Changing a minibinder against a DUF192 protein

The target is a DUF192 domain-containing protein from Pseudomonadaceae: MSAPIRPVQVWRGDRLLVELQLFRAFSPWQRARGLLGRPSPGALQGHWLQPCNAVHSWFMGYAIDLLFLDASGRVIKRVVALQPWRMAACRHARSVIELAAGEARRLSIEEGDLCLSAP

The starting binder is: KISLRELLELYLKLIKAVAGEDESEFDRAYDEFIKAAKEFFEEFDDDIEVEVDPELAEEKQEEFEEILAEAGINGTLYFFFSFDYDADSDNQ

Here is the predicted structure of the unmutated complex.
């Protein structure tokens, strides 16, 4: 059983920028089970890893975009096109949103934007 | 001291447990991996990006593919682990 995909809104001030469809799993086991054998995410799709302040791209065949979030869901670091066989970390992050390479730029998501989970 | 090779070997134990749908083995391997990961990153104070040596990456990719083949899994791995490399070591 995989963890559900849930809508996540990205806000800049009072303006809604975009709504993402993110895989959310809170246990390490759920994350692992939901990800094995899956293709790269499509447009507006991705994963929300929580808790998390470090991510690796080991064993991947494609690049990814990363949004490191603080405890309130605010983007504090953006990594564009992390290549395979790398690791990235952000000391102050408490969660990470992963998107397909290029999506963070295409959707104009910037540091300081706020990511909120809808029920 | 934990080397990147050792860390990747521990990670492959996790992948094998997931491929075998063995949550109990996953939990045990996960605790071991996280301890090793924290030790590997213990000396870093700020944001980091680390590249795996290409020869090591190729070697471990082959081992990974063997694990998936044994389990009958086709496709690529989209597999992230999260870890908090400074949170549990902070006793202040």
């Amino acid at each position: 059983m995989s963890a559900p995909i849930r809508p996540v809104q990205v806000w800049r001030g009072d303006r809604l920028l975009v709504e993402l469809q993110l895989f959310r799993a809170f246990s390490p086991w759920q994350r692992a089970r939901g990800l094995l054998g899956r293709p790269s995410p499509g447009a507006l799709q991705g994963h929300w890893l929580q808790p998390c302040n470090a991510v690796h791209s080991w064993f991947m065949g494609y690049a990814i975009d990363l949004l490191f979030l603080d405890a309130s869901g605010r983007v504090i670091k953006r990594v564009v096109a992390l290549q395979p066989w790398r690791m990235a970390a952000c000391r102050h992050a408490r969660s990470v949103i992963e998107l397909a390479a290029g999506e963070a730029r295409r959707l104009s998501i910037e540091e300081g934007d706020l990511c909120l989970s809808a029920p | 001291k934990i080397s990147l090779r050792e860390l990747l070997e521990l990670y492959l134990k996790l992948i094998k447990a997931v491929a075998g749908e063995d949550e109990s083995e996953f939990d045990r391997a996960y605790d071991e991996f996280i301890k090793a990961a924290k030790e590997f990153f213990e000396e870093f104070d700020d944001d980091i990006e680390v590249e795996v040596d290409p020869e090591l990456a190729e070697e471990k990719q082959e081992e990974f593919e063997e694990i998936l083949a044994e389990a009958g899994i086709n496709g690529t791995l989209y597999f992230f682990f999260s870890f908090d490399y400074d949170a549990d070591s902070d006793n202040q």

Every structure and every shift in binding described here is a computer prediction, not a measurement.

Problem: In the binder, change lysine 60 to leucine, serine 82 to aspartate and phenylalanine 83 to leucine. Quick sanity check: predicted gain, loss, or wash?

Solution: Loss, so the starting design remains the parent, the best design so far. Ser82 hydrogen-bonds to the target's Arg31 and Pro51 backbone, whereas Asp82 merely rests against Pro51 and Cys52. Leu83 gives up backbone pairing with the target's Ala54, and Leu60 keeps the contact with its Phe59. The lost hydrogen bonds are a plausible cause.

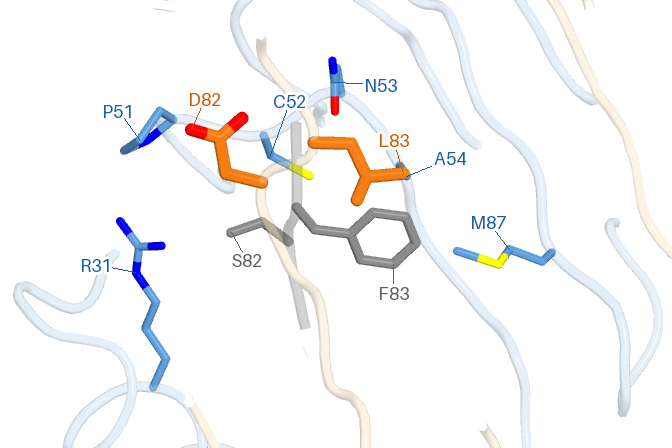
Serine 82 to aspartate and phenylalanine 83 to leucine near the target's Arg31 and Pro51 to Ala54, with old side chains gray, new ones orange and target residues blue. Each close-up shows one of several predicted models, with close polar atoms joined by dashes; a bond that most other predictions lack is treated as absent in the text.

Problem: Is predicted binding lower or higher after changing the binder's valine 50 to isoleucine and aspartate 84 to asparagine?

Solution: Neither; it is essentially the same, and the parent stays. Position 50 pairs with the target's Met87 through its backbone, which either residue can do. Asn84 loses the aspartate's hydrogen bonds to the target's Asn53, at no evident net cost.

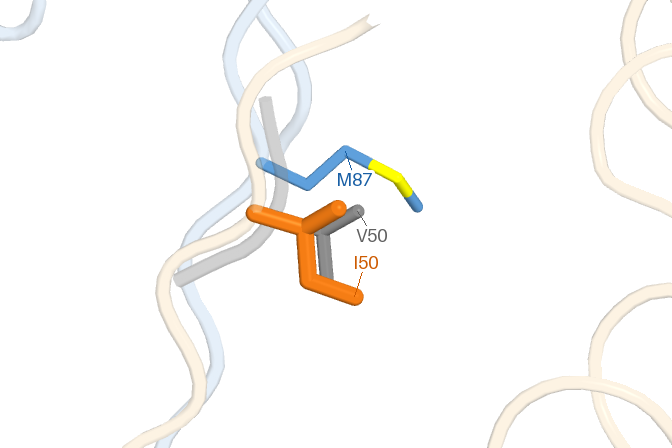
Valine 50 to isoleucine beside the target's Met87.

Problem: In which direction does changing the binder's leucine 8 to arginine, leucine 12 to isoleucine and phenylalanine 64 to tyrosine push predicted binding?

Solution: Steeply downward. In the parent, all three residues touch the target's Phe59, and Leu8 also meets its Trp58 and Trp85. The mutant cannot be placed reliably, so its contacts are unknown, but a charge and a hydroxyl probably suit this greasy patch poorly.

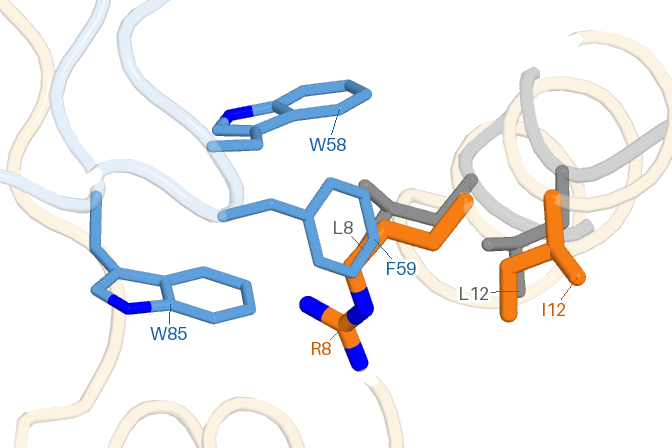
Leucine 8 to arginine and leucine 12 to isoleucine by the target's Trp58, Phe59 and Trp85.

Problem: Take the binder's leucine 8 to alanine, glutamate 51 to isoleucine and lysine 60 to tyrosine. Does the model call it a gain, a loss, or a wash?

Solution: A large loss, again with no trustworthy arrangement of the complex. Alanine offers the aromatic patch much less surface than leucine, and isoleucine cannot replace the salt bridge from Glu51 to the target's Arg86. Either could matter, as could the ring replacing Lys60 beside the target's Phe59.

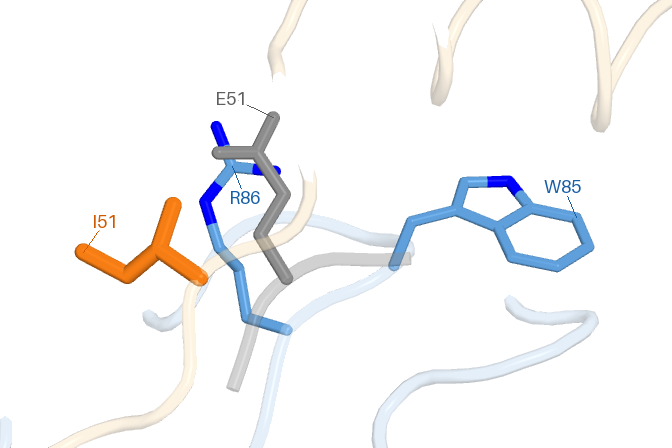
Glutamate 51 to isoleucine near the target's Trp85 and Arg86.

Problem: Is binding expected to be lower or higher with the binder's alanine 19 changed to leucine and leucine 77 to lysine?

Solution: Higher, and this mutant becomes the parent. Leu19, like the alanine, only grazes the target's Leu36, while Lys77 abandons leucine's contacts with the target's Leu36 and Phe59. The binder shifts, bringing its Leu7 onto the target's Met87, its Phe81 onto Leu35 and its Ser82 into a hydrogen bond with Glu98. The benefit may come from this reseating.

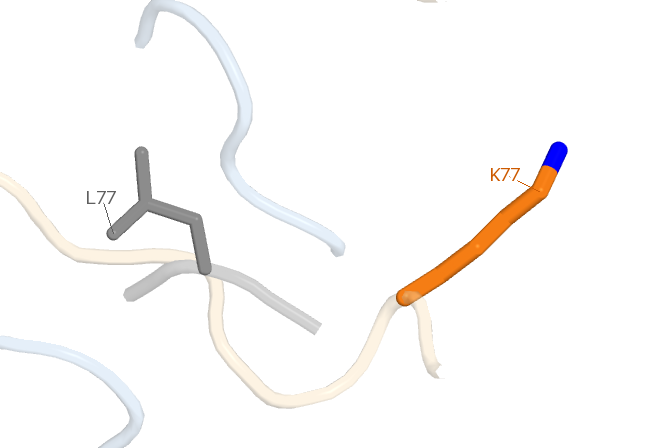
Leucine 77 to lysine, with the old binder laid onto the new pose and no target residue near enough to draw.

Problem: Which way does computed binding move when the binder's leucine 19 goes to asparagine and aspartate 22 to valine?

Solution: Downward. Neither position makes much contact: 19 brushes the target's Leu36 before and after, and Val22 loses a faint touch on its Trp29. The effect may be indirect, since the binder moves and its Leu8 and Glu23 leave the target's Trp85 and Trp29, respectively.

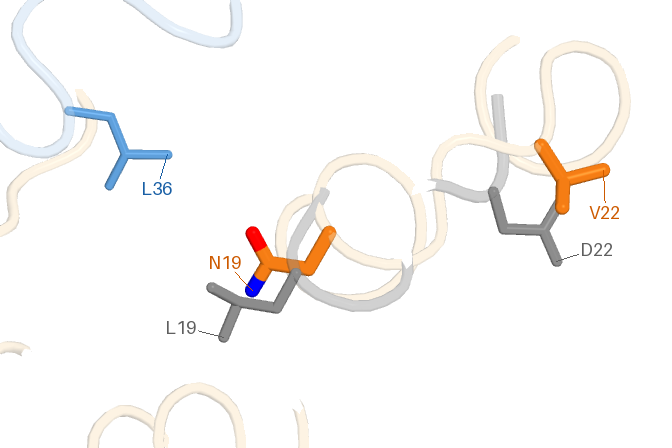
Leucine 19 to asparagine and aspartate 22 to valine, with the target's Leu36.

Problem: A quick check on the binder's leucine 19 to asparagine, phenylalanine 26 to asparagine and tyrosine 30 to histidine: modelled gain, loss, or wash?

Solution: Wash, so the parent is kept. Phe26 covers the target's Pro28, Trp29 and Ala32, but Asn26 reaches only Trp29, and His30 lets go of Pro28. The binder shifts and its Phe79 settles on the target's Ala32 and Leu36, perhaps compensating. Asn19, now skimming the target's Arg33, evidently need not spoil a design.

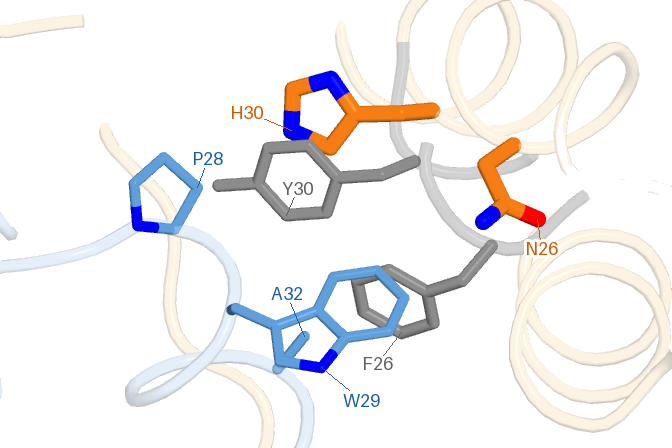
Phenylalanine 26 to asparagine and tyrosine 30 to histidine facing the target's Pro28, Trp29 and Ala32.

Problem: Does predicted binding end up lower or higher after the binder's tyrosine 30 goes to glutamine and phenylalanine 41 to methionine?

Solution: Neither, and the parent stands. Gln30 still lies against the target's Pro28. Met41 keeps the target's Ala54 but loses its Met87 and Ala89; the binder's neighboring Phe40 picks up Met87, which may cover the gap.

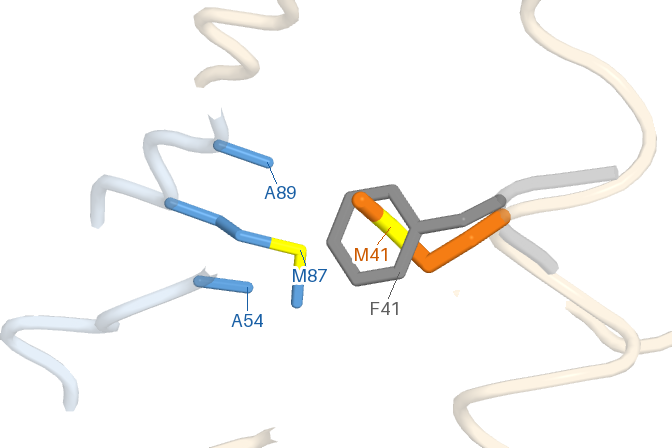
Phenylalanine 41 to methionine by the target's Ala54, Met87 and Ala89.

Problem: In which direction do alanine 57 to leucine and phenylalanine 79 to glutamine in the binder push modelled binding?

Solution: Sharply downward. Position 57 touches the target's Trp85 either way, but Gln79 loses backbone pairing with the target's Gly37 and leans on Leu36 instead. The binder shifts, and its Ile15 leaves the target's Phe59. An unsettled loop at 79 or crowding at 57 could be responsible.

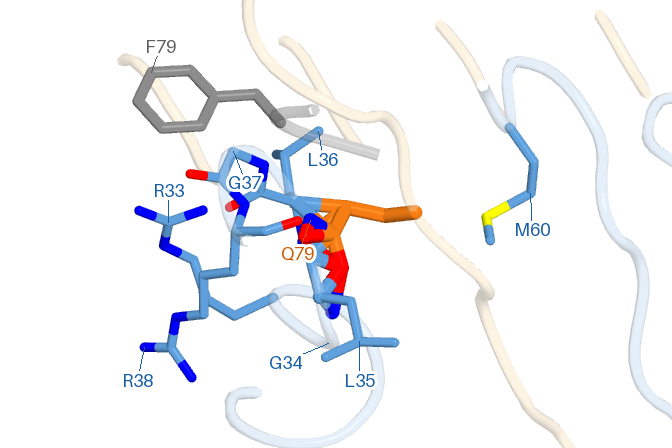
Phenylalanine 79 to glutamine near the target's Arg33 to Arg38 and Met60, with the old binder laid onto the new pose.

Problem: Change the binder's glutamate 21 to alanine and glutamate 23 to glutamine. Is the prediction a gain, a loss, or a wash?

Solution: A wash, and neither change is kept. Position 21 only skirts the target before and after, and Gln23 sits against the target's Trp29 as glutamate does. That contact seems not to need a charge.

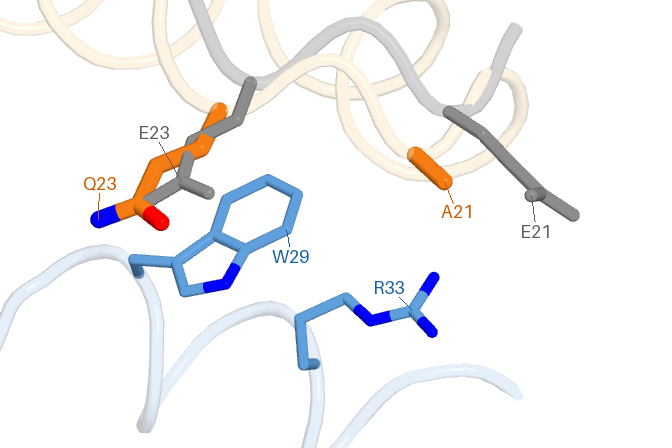
Glutamate 21 to alanine and glutamate 23 to glutamine near the target's Trp29 and Arg33.

Problem: Is computed binding lower or higher after changing the binder's glutamate 23 to tryptophan, lysine 60 to tyrosine and glutamine 61 to valine?

Solution: Lower. Trp23 and Val61 retain their target partners, Trp29 and Trp85, but Tyr60 touches only the target's Phe59, where lysine also reaches Trp85. The binder moves, and its Leu8 and Ile15 lose hold of the aromatic patch. Every mutant replacing Lys60 fares worse, though none tests it alone.

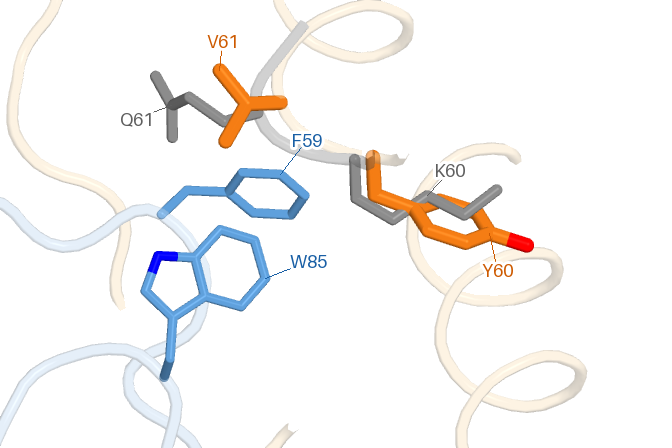
Lysine 60 to tyrosine and glutamine 61 to valine beside the target's Phe59 and Trp85.

Problem: Where does predicted binding go when the binder's glutamate 42 becomes aspartate and glutamate 49 becomes isoleucine?

Solution: Upward, making this the new parent. Glu49, on the binder's first strand, hardly meets the target, while Ile49 nestles among the target's Val79, Leu82, Arg86 and Ala88. A branched hydrocarbon suits both a strand and this mostly nonpolar surface. That is the likelier explanation, since Asp42 only brushes the target's Arg91, but the changes are not tested separately.

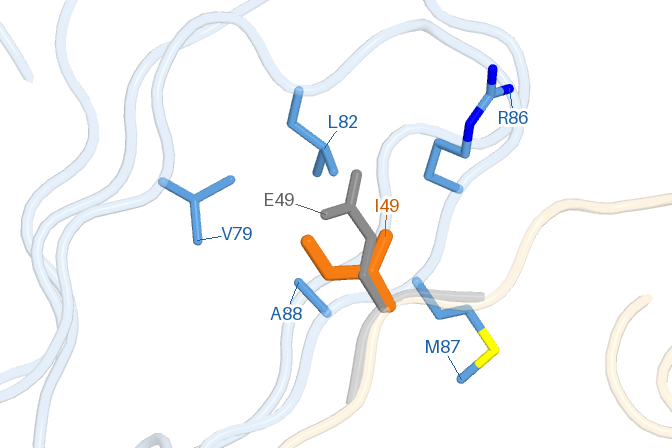
Glutamate 49 to isoleucine among the target's Val79, Leu82, Arg86, Met87 and Ala88.

Problem: Quick sanity check on the binder's isoleucine 48 to glutamate and phenylalanine 64 to alanine: expected gain, loss, or wash?

Solution: Loss. Ile48 pairs backbone to backbone with the target's Ala89, and Glu48 does not, perhaps because glutamate supports a strand less well. Ala64 still touches the target's Phe59, but has far less surface to offer.

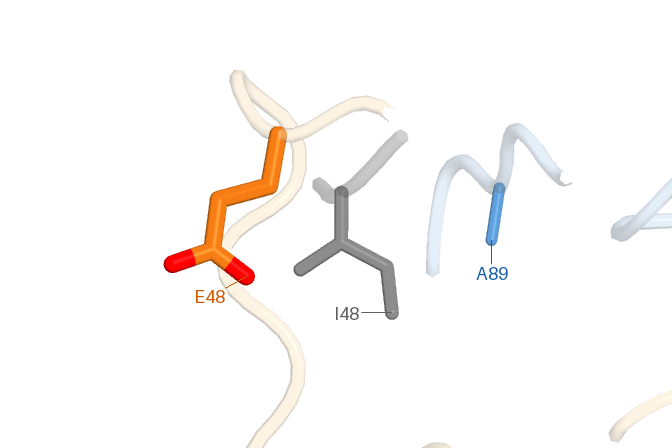
Isoleucine 48 to glutamate beside the target's Ala89.

Problem: Is modelled binding lower or higher with the binder's leucine 7 changed to lysine and leucine 19 to isoleucine?

Solution: Lower. Leu7, in the first helix, lies against the target's Trp58 and Met87, whereas Lys7 scarcely reaches Trp58. Ile19 also loosens the contact that Leu19 now makes with the target's Leu36. Both changes thin the hydrophobic packing, a likely reason for the drop.

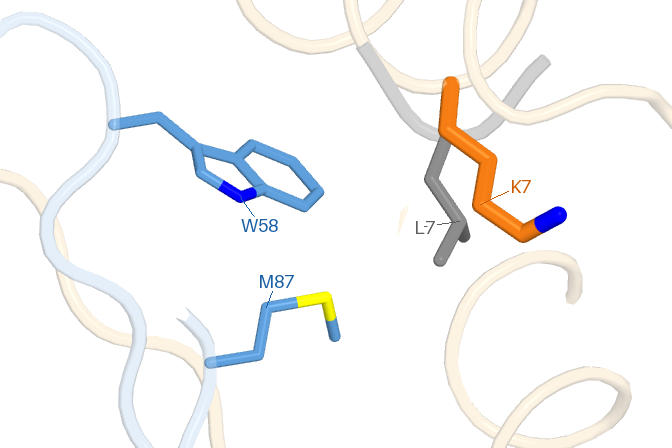
Leucine 7 to lysine near the target's Trp58 and Met87.

Problem: In which direction do the binder's leucine 8 to isoleucine and aspartate 22 to serine push predicted binding?

Solution: Nowhere; it stays put, and so does the parent. Ile8 keeps the contacts with the target's Trp58 and Phe59, and position 22 remains at the fringe of its Trp29. Set beside the arginine and alanine mutants, this suggests position 8 needs a hydrophobic side chain of about leucine's size.

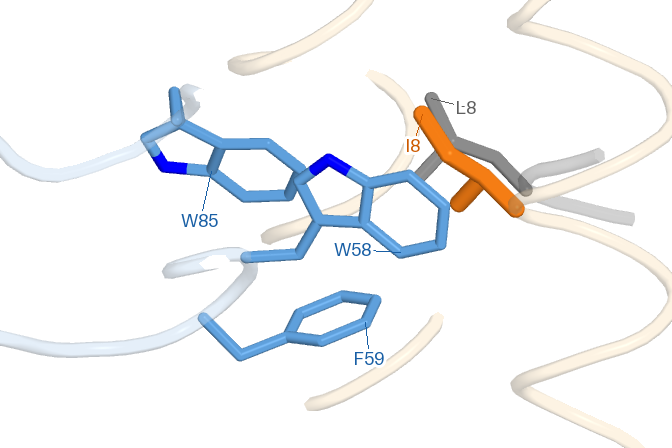
Leucine 8 to isoleucine by the target's Trp58, Phe59 and Trp85.

Problem: Take the binder's leucine 12 to tryptophan and glutamate 51 to histidine. Computed gain, loss, or wash?

Solution: A heavy loss. His51 makes a hydrogen bond to the target's Arg86 in place of the salt bridge. Trp12 still meets the target's Phe59, but the binder's Leu8 no longer does, possibly crowded out. Replacing either Leu12 or Glu51 always accompanies a large drop, though never as a lone change.

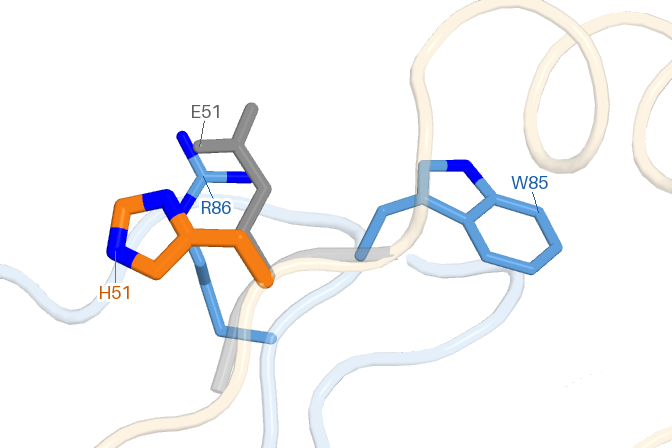
Glutamate 51 to histidine near the target's Trp85 and Arg86.

Problem: Is binding predicted to be lower or higher after the binder's tyrosine 30 goes to valine and phenylalanine 64 to aspartate?

Solution: Lower. Val30 loses the target's Pro28, but so does histidine in an earlier mutant that holds level. Suspicion falls more on Asp64, which sets a charge against the ring of the target's Phe59.

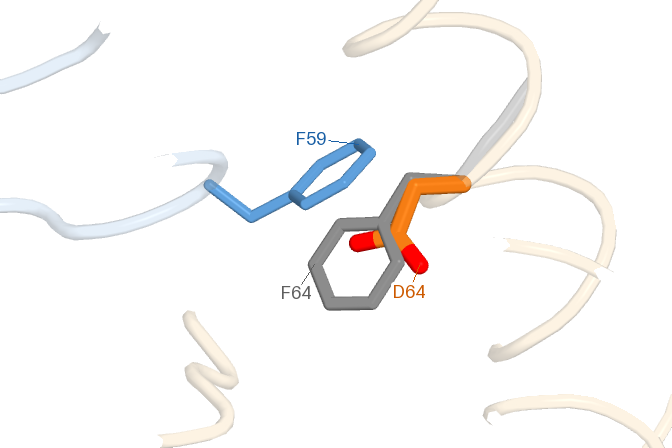
Phenylalanine 64 to aspartate beside the target's Phe59.

Problem: Which way is computed binding pushed by the binder's tyrosine 11 to glutamine, valine 18 to isoleucine and phenylalanine 81 to glycine?

Solution: Upward, and the changes are kept. Phe81 hardly touches the target's His56, but Gly81 pairs with it backbone to backbone, and the binder's Phe79 gains the target's Leu35 and His56. Gln11 preserves the hydrogen bond to His56 while giving up the target's Phe59, and Ile18 keeps the target's Ala32 and Arg33 but not Leu36. Removing bulk may let the strand settle closer, though the credit belongs to the three changes together.

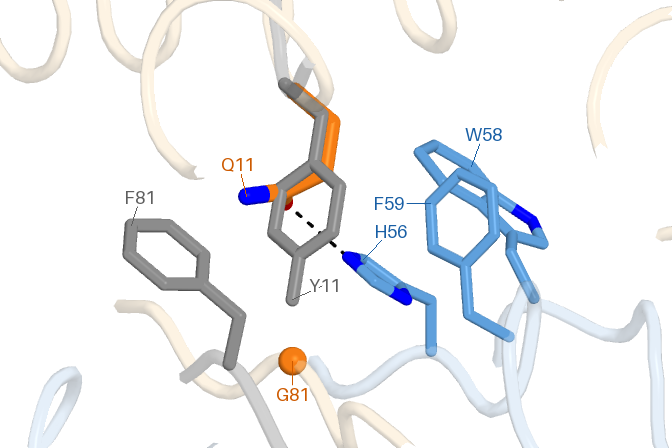
Tyrosine 11 to glutamine and phenylalanine 81 to glycine around the target's His56, Trp58 and Phe59.

That mutant is the best design overall, predicted to bind far better than the start. It carries Gln11, Ile18, Leu19, Asp42, Ile49, Lys77 and Gly81: KISLRELLELQLKLIKAILGEDESEFDRAYDEFIKAAKEFFDEFDDDIIVEVDPELAEEKQEEFEEILAEAGINGTKYFFGSFDYDADSDNQ

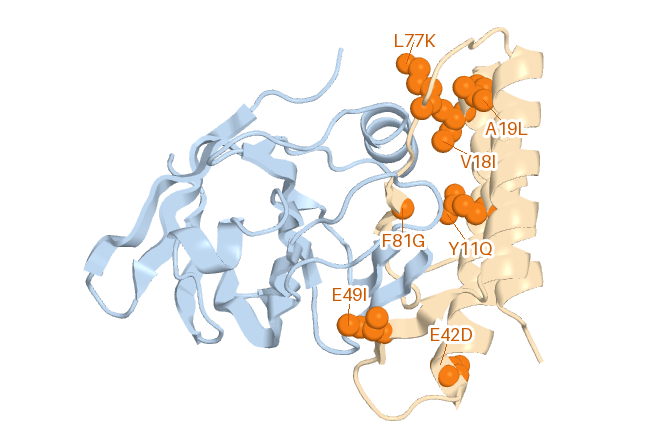
The final complex, with the target pale blue, the binder pale orange and side chains that differ from the start as orange spheres.

The predictions favor a binder that pairs with the target's backbone in two places. Binder residues 48 to 52 run along the target's Trp85 to Ala89, with isoleucine at 48, a branched hydrophobic residue at 49 and glutamate at 51 facing Arg86. Binder residues 78 to 85 follow the target's Gly37 and Asn53 to Phe59, with phenylalanines at 79, 80 and 83, glycine at 81 and serine at 82 reaching Arg31. The binder's Gln11 adds a hydrogen bond to the target's His56.

The target's Trp58 and Phe59 appear to want well-fitted hydrophobic partners: leucine at binder positions 7 and 12, leucine or isoleucine at 8, and phenylalanine at 64. The binder's Lys60, beside the target's Trp85, also looks worth keeping. The edge around the target's Pro28 and Trp29 seems more forgiving. Since every mutant combines changes, these preferences are inferences, but they argue against putting charges on the aromatic patch, greatly resizing the leucines that cover it, giving up the salt bridge or disturbing the backbone pairing.